# Side-chain swaps in a minibinder against Bifidobacterium pseudolongum SecB

The target was the preprotein translocase subunit SecB from Bifidobacterium pseudolongum. Its binding site comprised a strand running from Met17 to Met24, the following loop with its hydrophobic Phe27 and Ile28, and a neighboring patch from Arg120 to Glu123. All structures were computed, and every effect on binding was judged from a model's assessment of the interface, not from measurement.

Target sequence: MTIEELLNHTRLTNLRMQYEREGMLPFIGSIVPEAEDMELDQAQWKVAAGITDEELNFISGIRLRSDNAFYEVHYSIDYALEGCPAAEVGDELICEFFSRVAFFAVYPYFRASISQQAARIEEPAPLLPIVKAGDVSFNSMNIVRADTGHDSEQSEE

Starting binder, 63 residues: HPRKKSVREKALEAYEKYKDILPIEGVYPYIEKEDGEATLTIAFKLKVEDPDKPIFVELTEKL

Co-folded model of the target and the binder:
């Protein structure tokens, strides 16, 4: 199955913020616990997926540090899967679909959320870069599939 | 109407209130939002002998 075929079997049904967190660096003292493992101006991206015969969904998040603040926001991105069994949609195709389709659907929402988060703590909004096709690629992710029964052969992840 | 206090102002007021009671080494204000509920936390990191065992005191309010 190609990505073009998967596009014909998918329809965006929901895009919803699940969680956000913004904090200040440093207000008093030199260490901010949530930002200790973050590099300045480097976005950390996360994604996981779930698929059934009826749905392809993603949970995706970004963590970002600026000079004086840190930001985290997670979105749920849900697609209806229509006329296509989940078993025909391989893991590599799910990663390609997120990288080429779902990521660009959610990216403006990450930008808007971070701008609002910065405003709530009275910080300048960090500028997320313009992302072109091919600039970011998600080659692997945790993918949950419906289990139709116990198999004596368990997959190792 | 008095101006709504900023996160910075709230954090400074809390620090001034507790700085003579707690051995505060750092002040870390942050906001979380989930399921439409937003909270402000002001975390105080305390001075401790073992830096591998940090102690925090947190003040939390709904926004």
């Amino acid at each position: 199955m190609t990505i073009e075929e998967l596009l014909n079997h998918t329809r965006l049904t929901n895009l919803r913020m699940q969680y956000e967190r913004e904090g200040m660096l440093p207000f008093i003292g030199s260490i901010v616990p949530e930002a200790e493992d973050m590099e300045l101006d480097q976005a950390q991206w996360k994604v996981a997926a779930g698929i059934t015969d009826e749905e392809l969904n993603f949970i995706s998040g970004i963590r970002l540090r600026s000079d004086n603040a840190f930001y985290e926001v997670h979105y749920s991105i849900d697609y209806a899967l229509e006329g296509c069994p989940a078993a025909e949609v391989g893991d590599e195709l799910i990663c390609e679909f997120f990288s080429r389709v779902a990521f660009f659907a959610v990216y403006p929402y990450f930008r808007a959320s971070i701008s609002q988060q910065a405003a709530r703590i009275e910080e300048p909004a960090p500028l997320l870069p313009i992302v072109k096709a091919g600039d970011v690629s998600f080659n692997s992710m945790n993918i949950v599939r419906a289990d139709t029964g116990h198999d004596s052969e368990q997959s190792e992840e | 109407h008095p101006r709504k206090k900023s996160v910075r102002e709230k954090a400074l007021e809390a620090y001034e209130k507790y700085k003579d009671i707690l051995p505060i080494e750092g002040v870390y204000p942050y906001i979380e939002k989930e399921d439409g509920e937003a909270t402000l936390t002001i975390a105080f990191k305390l001075k401790v002998e073992d830096p591998d065992k940090p102690i925090f005191v947190e003040l939390t309010e709904k926004l």

In the starting model, the binder's first strand ran alongside the target, with backbone hydrogen bonds from binder Val27, Pro29, Ile31 and Lys33 to target Ile28, Met24, Glu22 and Glu20, respectively. The binder's first helix covered target Met24, Phe27 and Ile28. Each variant was made from, and compared with, the best design at that point, called the baseline.

## R8M/E32Q

The R8M/E32Q variant was predicted to be severely damaging, and the binder could no longer be placed reliably on the target. In the starting design, Arg8 of the binder's helix had rested against target Met24 and Phe27 and formed a salt bridge with Glu123. Glu32, on the binder's first strand, had formed a hydrogen bond with target Tyr19 and a salt bridge with Arg21. Both replacements were neutral, so the loss of charge pairing was a plausible cause, although the two swaps could not be separated. The starting design remained the baseline.

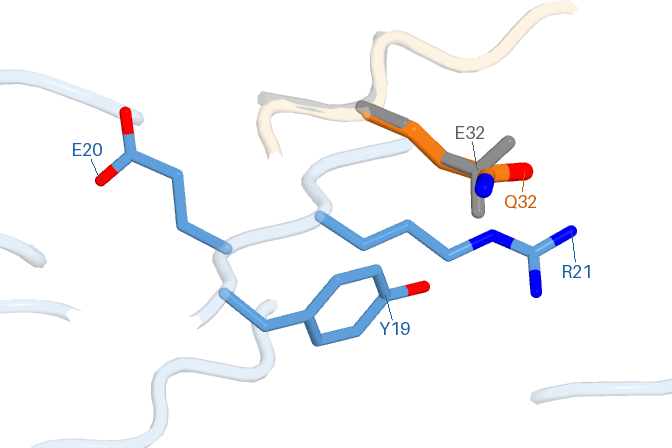
The E32Q swap beside target Tyr19, Glu20 and Arg21, with the old side chain in gray, the new one in orange and target residues in blue. The close-ups each come from a single predicted structure, whose polar contacts are dashed; the discussion ignores those that don't recur across predictions.

## A38M/K45M

Predicted affinity increased greatly with A38M/K45M. Both positions lay on the binder's second strand, and neither had made a consistent contact with the target. Met38 now reached target Arg120 and Met45 reached target Pro33, while binder Tyr28 lost its contacts with target Ile31 and Pro33, and binder Phe56 also left Pro33. Methionine is long, flexible and nonpolar, which may have suited both the proline ring and the aliphatic stem of arginine. Neither swap could be credited alone, and both were carried into the new baseline.

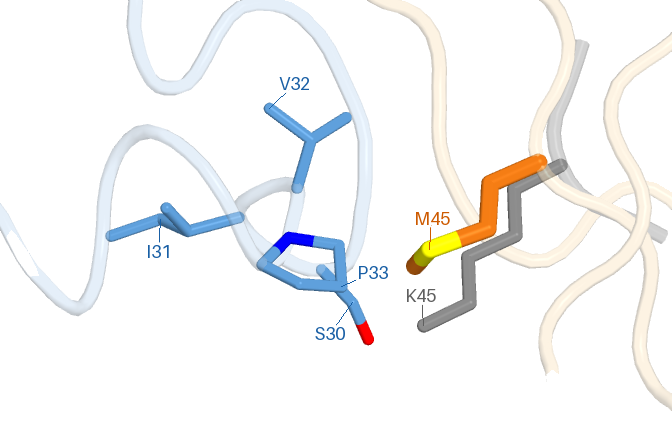
The K45M swap beside target Ser30, Ile31, Val32 and Pro33.

## Y15L

Y15L was predicted to be harmful. Tyr15, in the binder's helix, had lain against target Ile28, whereas leucine only grazed it. Leucine kept the position hydrophobic but was probably too short to cover this part of the target loop. Tyr15 was retained.

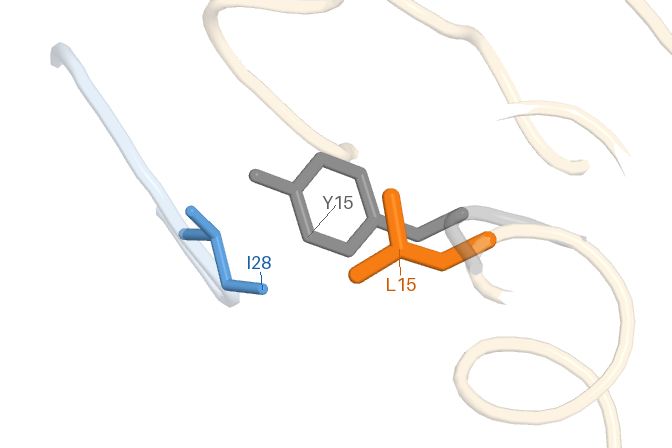
The Y15L swap beside target Ile28.

## S6M/R8K

For S6M/R8K, the predicted effect was strongly negative, and no dependable binding arrangement emerged. Binder Ser6, in the loop before the helix, had made only marginal contact with target Glu122, while Arg8 had engaged target Met24, Phe27 and Glu123. Lysine preserved the positive charge but lacked arginine's broad guanidinium group, and methionine brought a larger nonpolar side chain near an acidic patch. Either could have contributed, and neither was kept.

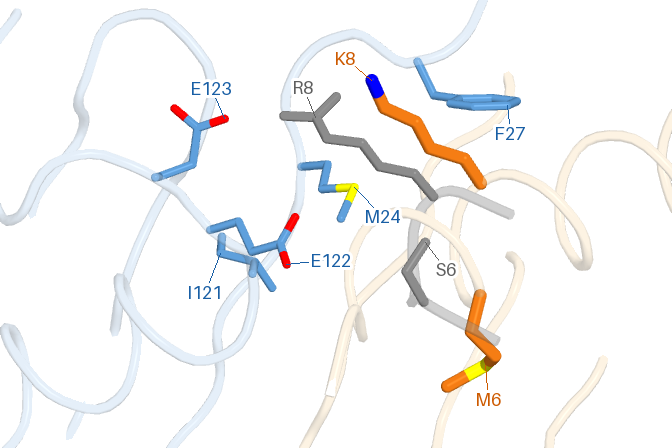
The R8K and S6M swaps beside target Met24, Phe27, Ile121, Glu122 and Glu123.

## V27L

Predicted affinity decreased with V27L, in the binder's first strand. Like valine, leucine contacted target Phe27 and Ile28 and formed a backbone hydrogen bond with Ile28, so the contacts did not explain the result. One possibility was that β-branched valine better supported the strand conformation. The baseline was unchanged.

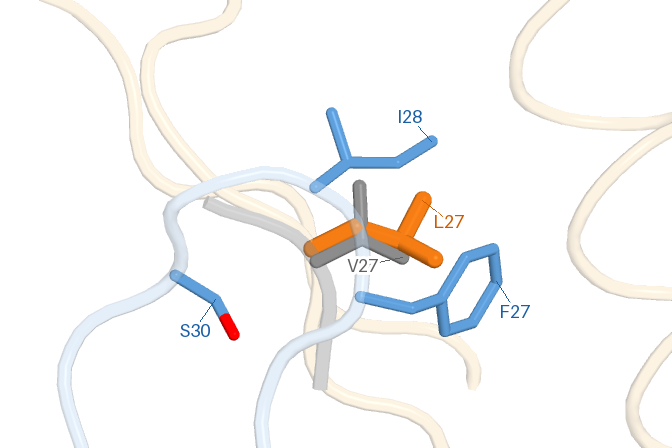
The V27L swap beside target Phe27, Ile28 and Ser30.

## P29F

The P29F swap was predicted to be advantageous. Pro29, in the binder's first strand, had touched target Met24 and Phe27. Phenylalanine kept these contacts and the backbone hydrogen bond with Met24, and extended to target Gly23 and Ile121. The aromatic ring appeared to fill a hydrophobic space between the target's strand, loop and helix, and removing a proline may also have favored regular strand geometry.

The contacts of the binder's helix shifted as well. Val7 and Arg8 left target Met24 and Leu12 left target Phe27, while the adjacent Ser6 gained a hydrogen bond with target Glu122. Phe29 joined Met38 and Met45 in the baseline.

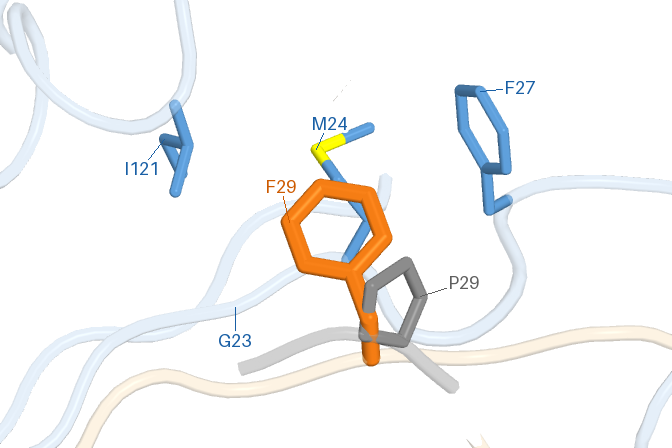
The P29F swap beside target Gly23, Met24, Phe27 and Ile121.

## V7Y

V7Y was predicted to be damaging. In the updated baseline, Val7 of the binder's helix sat against target Ile121, but tyrosine lost this contact and only brushed Arg120. Binder Ser6 and Arg8 also lost their hydrogen bonds to target Glu122 and the Ile121 backbone, respectively, and Arg8 no longer lay against Glu122. Gains elsewhere, including contacts from binder Leu12 and Val27 to target Phe27, did not compensate. The ring was probably too bulky for this end of the helix to stay seated, and Val7 was kept.

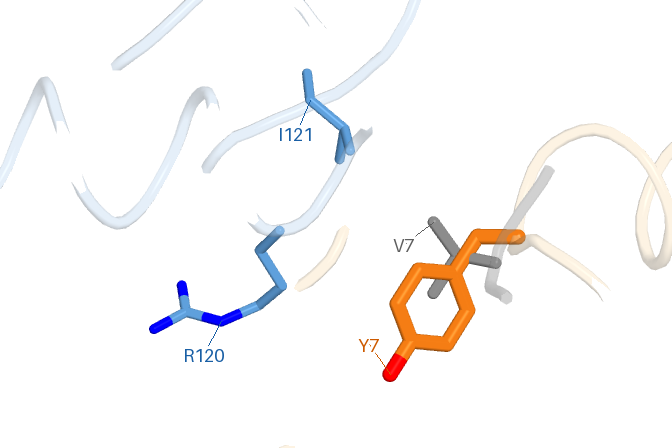
The V7Y swap beside target Arg120 and Ile121.

## E34K

The charge reversal E34K was predicted to be tolerated, with no clear gain or loss. At this position on the binder's first strand, glutamate and lysine both rested against target Tyr19, suggesting that the aliphatic part of the side chain mattered more than its charge. A salt bridge also appeared between binder Arg8 and target Glu122, but the variant did not displace the baseline.

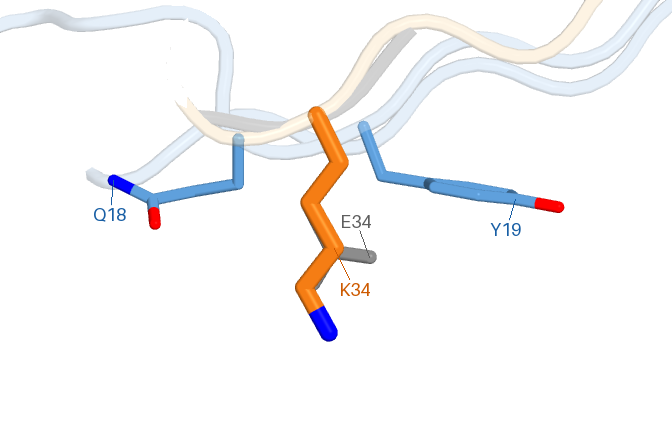
The E34K swap beside target Gln18 and Tyr19.

## Y15W

Predicted affinity was essentially unchanged by Y15W. Tryptophan preserved the contact between the binder's helix and target Ile28. Elsewhere, binder Arg8 gained a salt bridge with target Glu122, and binder Ile31 lost its side-chain contact with target Glu22. Taken with Y15L, this suggested that position 15 needed the reach of an aromatic ring but gained nothing from a larger one. Tyr15 stayed.

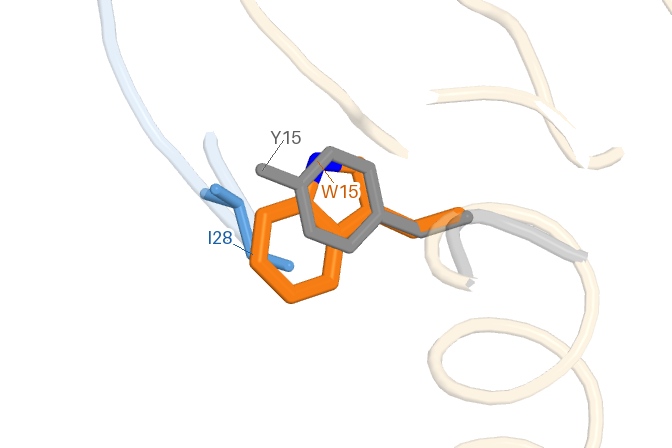
The Y15W swap beside target Ile28.

## R8K/E25F

R8K/E25F was predicted to be harmless but no better than the baseline. Binder Lys8 retained arginine's contacts with target Phe27 and Glu122 and its salt bridge with Glu123, while its hydrogen bond moved from the target's Ile121 backbone to that of Glu122. On the binder's first strand, Glu25 had only skimmed target Ile28, Gly29 and Ser30, and phenylalanine merely skimmed Gly29.

Lysine could therefore serve at position 8 in this setting. The earlier S6M/R8K result may have reflected Met6 or the different baseline, which lacked Phe29. Neither swap was adopted.

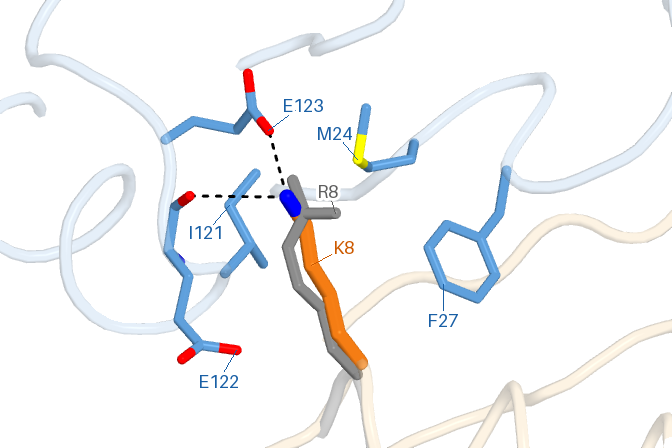
The R8K swap beside target Met24, Phe27, Ile121, Glu122 and Glu123.

## I31Y

With I31Y, predicted affinity decreased sharply. On the binder's first strand, tyrosine kept isoleucine's backbone hydrogen bond and side-chain contact with target Glu22, and additionally reached target Arg120 and Ile121. However, binder Ser6 lost its hydrogen bond with target Glu122, and binder Arg8 lost contact with target Phe27 and Glu122. Other gains resembled those seen with V7Y, including binder Leu12 and Val27 touching target Phe27. The ring may have crowded the target's helix and disturbed the seating of the binder's helix, outweighing the added contacts. The swap was discarded.

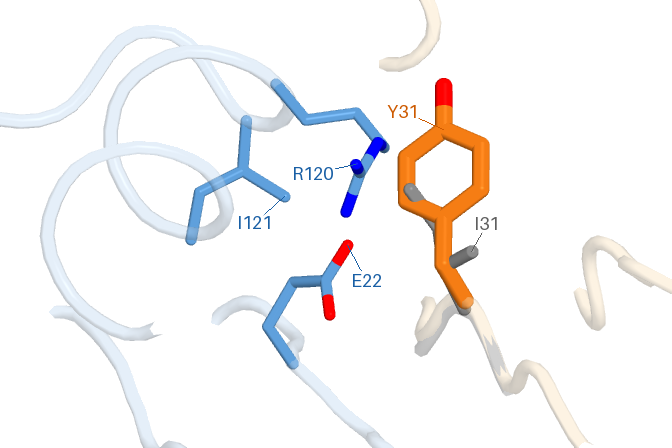
The I31Y swap beside target Glu22, Arg120 and Ile121.

## F29A/M45K

The predicted effect of F29A/M45K was markedly negative. Binder Ala29 kept the backbone hydrogen bond with target Met24 but lost the ring's contacts with Gly23, Met24, Phe27 and Ile121. Binder Met45, which in this baseline lay against target Ile31, gave way to a lysine that scarcely reached target Ser30. Binder Ser6 and Arg8 also lost their hydrogen bonds to the target's Ile121–Glu122 segment, although Arg8 regained contact with target Met24. The result was consistent with a need for nonpolar bulk at these positions, but did not show how much each contributed. Phe29 and Met45 were retained.

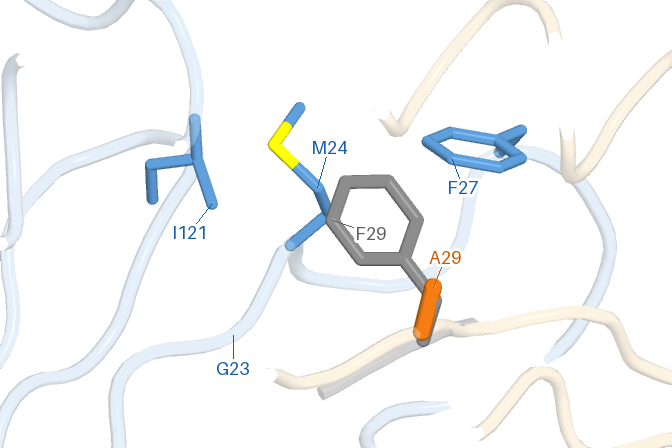
The F29A swap beside target Gly23, Met24, Phe27 and Ile121.

## Y30F

Y30F was predicted to be tolerated, without improvement. Both rings lay against target Arg21 and Phe70 from the binder's first strand. The hydrogen bond that Tyr30 had made with Arg21 in the starting design was already absent from the baseline, which may explain why the hydroxyl was dispensable. Tyr30 remained in place.

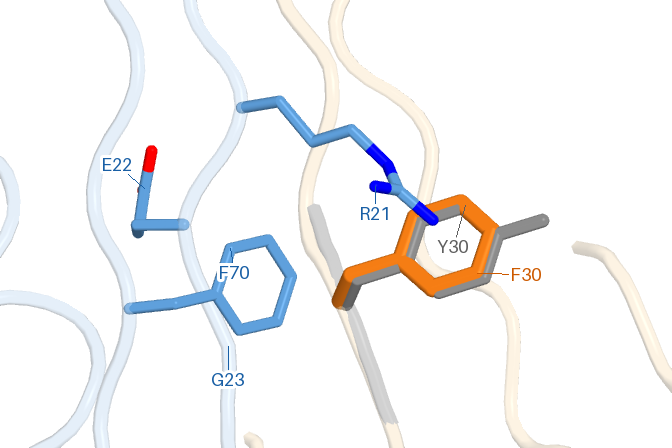
The Y30F swap beside target Arg21, Glu22, Gly23 and Phe70.

## A11W

A11W, in the binder's helix, was predicted to be harmful. Tryptophan touched target Phe27 as alanine had, but binder Arg8 lost its contact with that residue and binder Val27 lost a backbone hydrogen bond to it. Binder Tyr28 also separated from target Leu25. New polar contacts, including a backbone hydrogen bond from binder Glu25 to target Gly29, did not offset these losses. The small alanine probably left room for the target's Phe27 to meet both helix and strand, and it was kept.

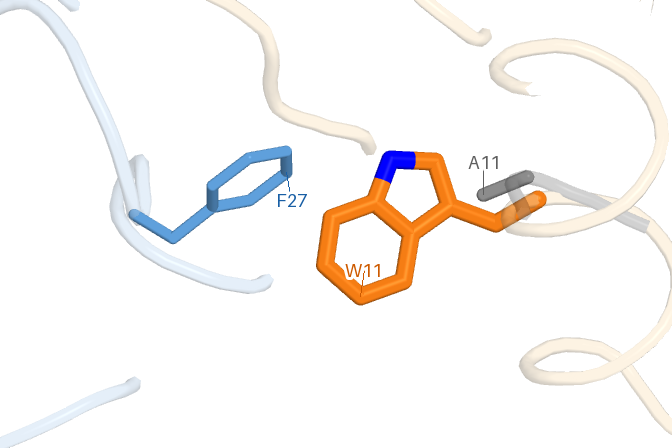
The A11W swap beside target Phe27.

## E25P/E32R

Predicted affinity decreased steeply with E25P/E32R, and the model found no convincing placement for the binder. Binder Glu25 had been peripheral, whereas Glu32 had hydrogen-bonded to target Tyr19 and lain against Tyr19 and Arg21. Arginine at position 32 could have repelled target Arg21, and proline at position 25 could have distorted the binder's strand. Both variants that replaced Glu32 fared very poorly, but each carried a second swap, so its role remained an inference. The baseline was retained.

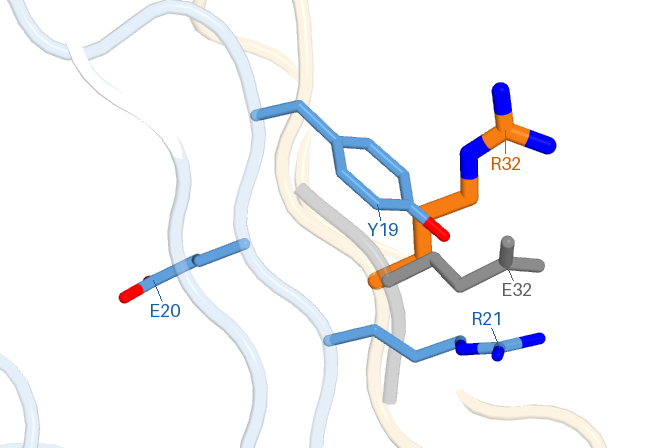
The E32R swap beside target Tyr19, Glu20 and Arg21.

## I31V

The I31V swap was predicted to be harmless, leaving the design about level with the baseline. Valine preserved the backbone hydrogen bond and side-chain contact with target Glu22, and binder Leu12 regained contact with target Phe27. Together with I31Y, this suggested that a compact, β-branched side chain suited this strand position. Binder Ile31 was kept.

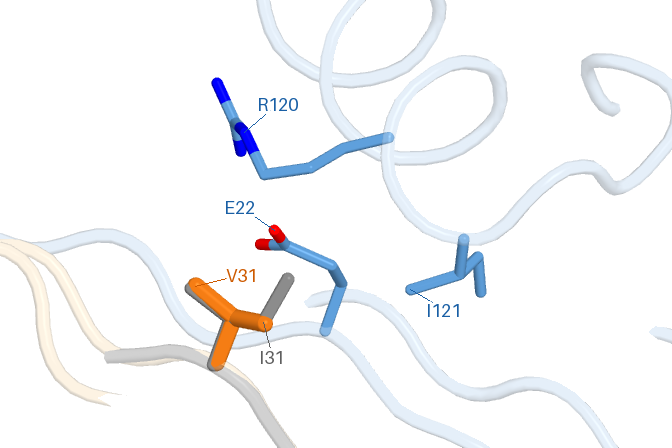
The I31V swap beside target Glu22, Arg120 and Ile121.

## Final design

The best design carried P29F/A38M/K45M. Its interface was modelled with confidence, and its predicted affinity was far higher than that of the starting design.

Final binder: HPRKKSVREKALEAYEKYKDILPIEGVYFYIEKEDGEMTLTIAFMLKVEDPDKPIFVELTEKL

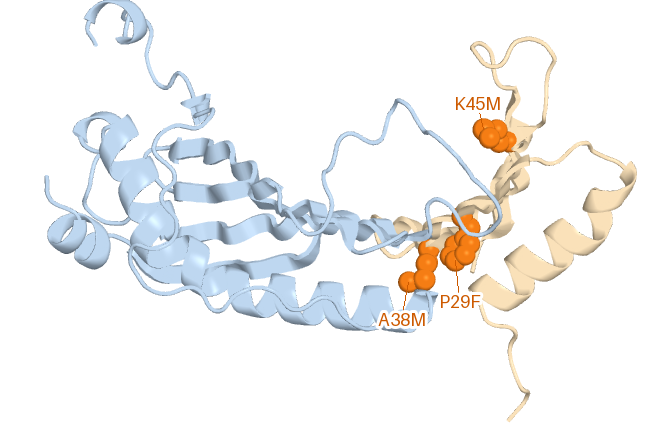
The whole final complex, with the target in pale blue, the binder in pale orange and the side chains that differ from the start as orange spheres.

## What this target wants from a binder

The predictions favored a binder strand that paired with the target backbone through binder positions 27, 29, 31 and 33. On this strand, the clearest gain came from phenylalanine at 29, lying among target Gly23, Met24, Phe27 and Ile121. Compact, β-branched residues suited positions 27 and 31, and either tyrosine or phenylalanine served at 30, against target Arg21 and Phe70. Glutamate at 32, facing target Tyr19 and Arg21, appeared worth preserving, whereas position 34 accepted either charge. On the second strand, methionines at 38 and 45 were favored as a pair, reaching target Arg120 and Ile31 in the final model.

In the binder's helix, the predictions favored small residues at 7 and 11, against target Ile121 and Phe27, and an aromatic ring at 15 to cover target Ile28. A long, positively charged side chain at 8 appeared to suit target Glu123, with Ser6 hydrogen-bonding to target Glu122 nearby. The changes to avoid were large aromatics at binder positions 7, 11 and 31 and leucine at 15 or 27. Removing the native charge at 8 or 32, or the nonpolar bulk at 29 or 45, also looked risky, although that evidence came from paired swaps.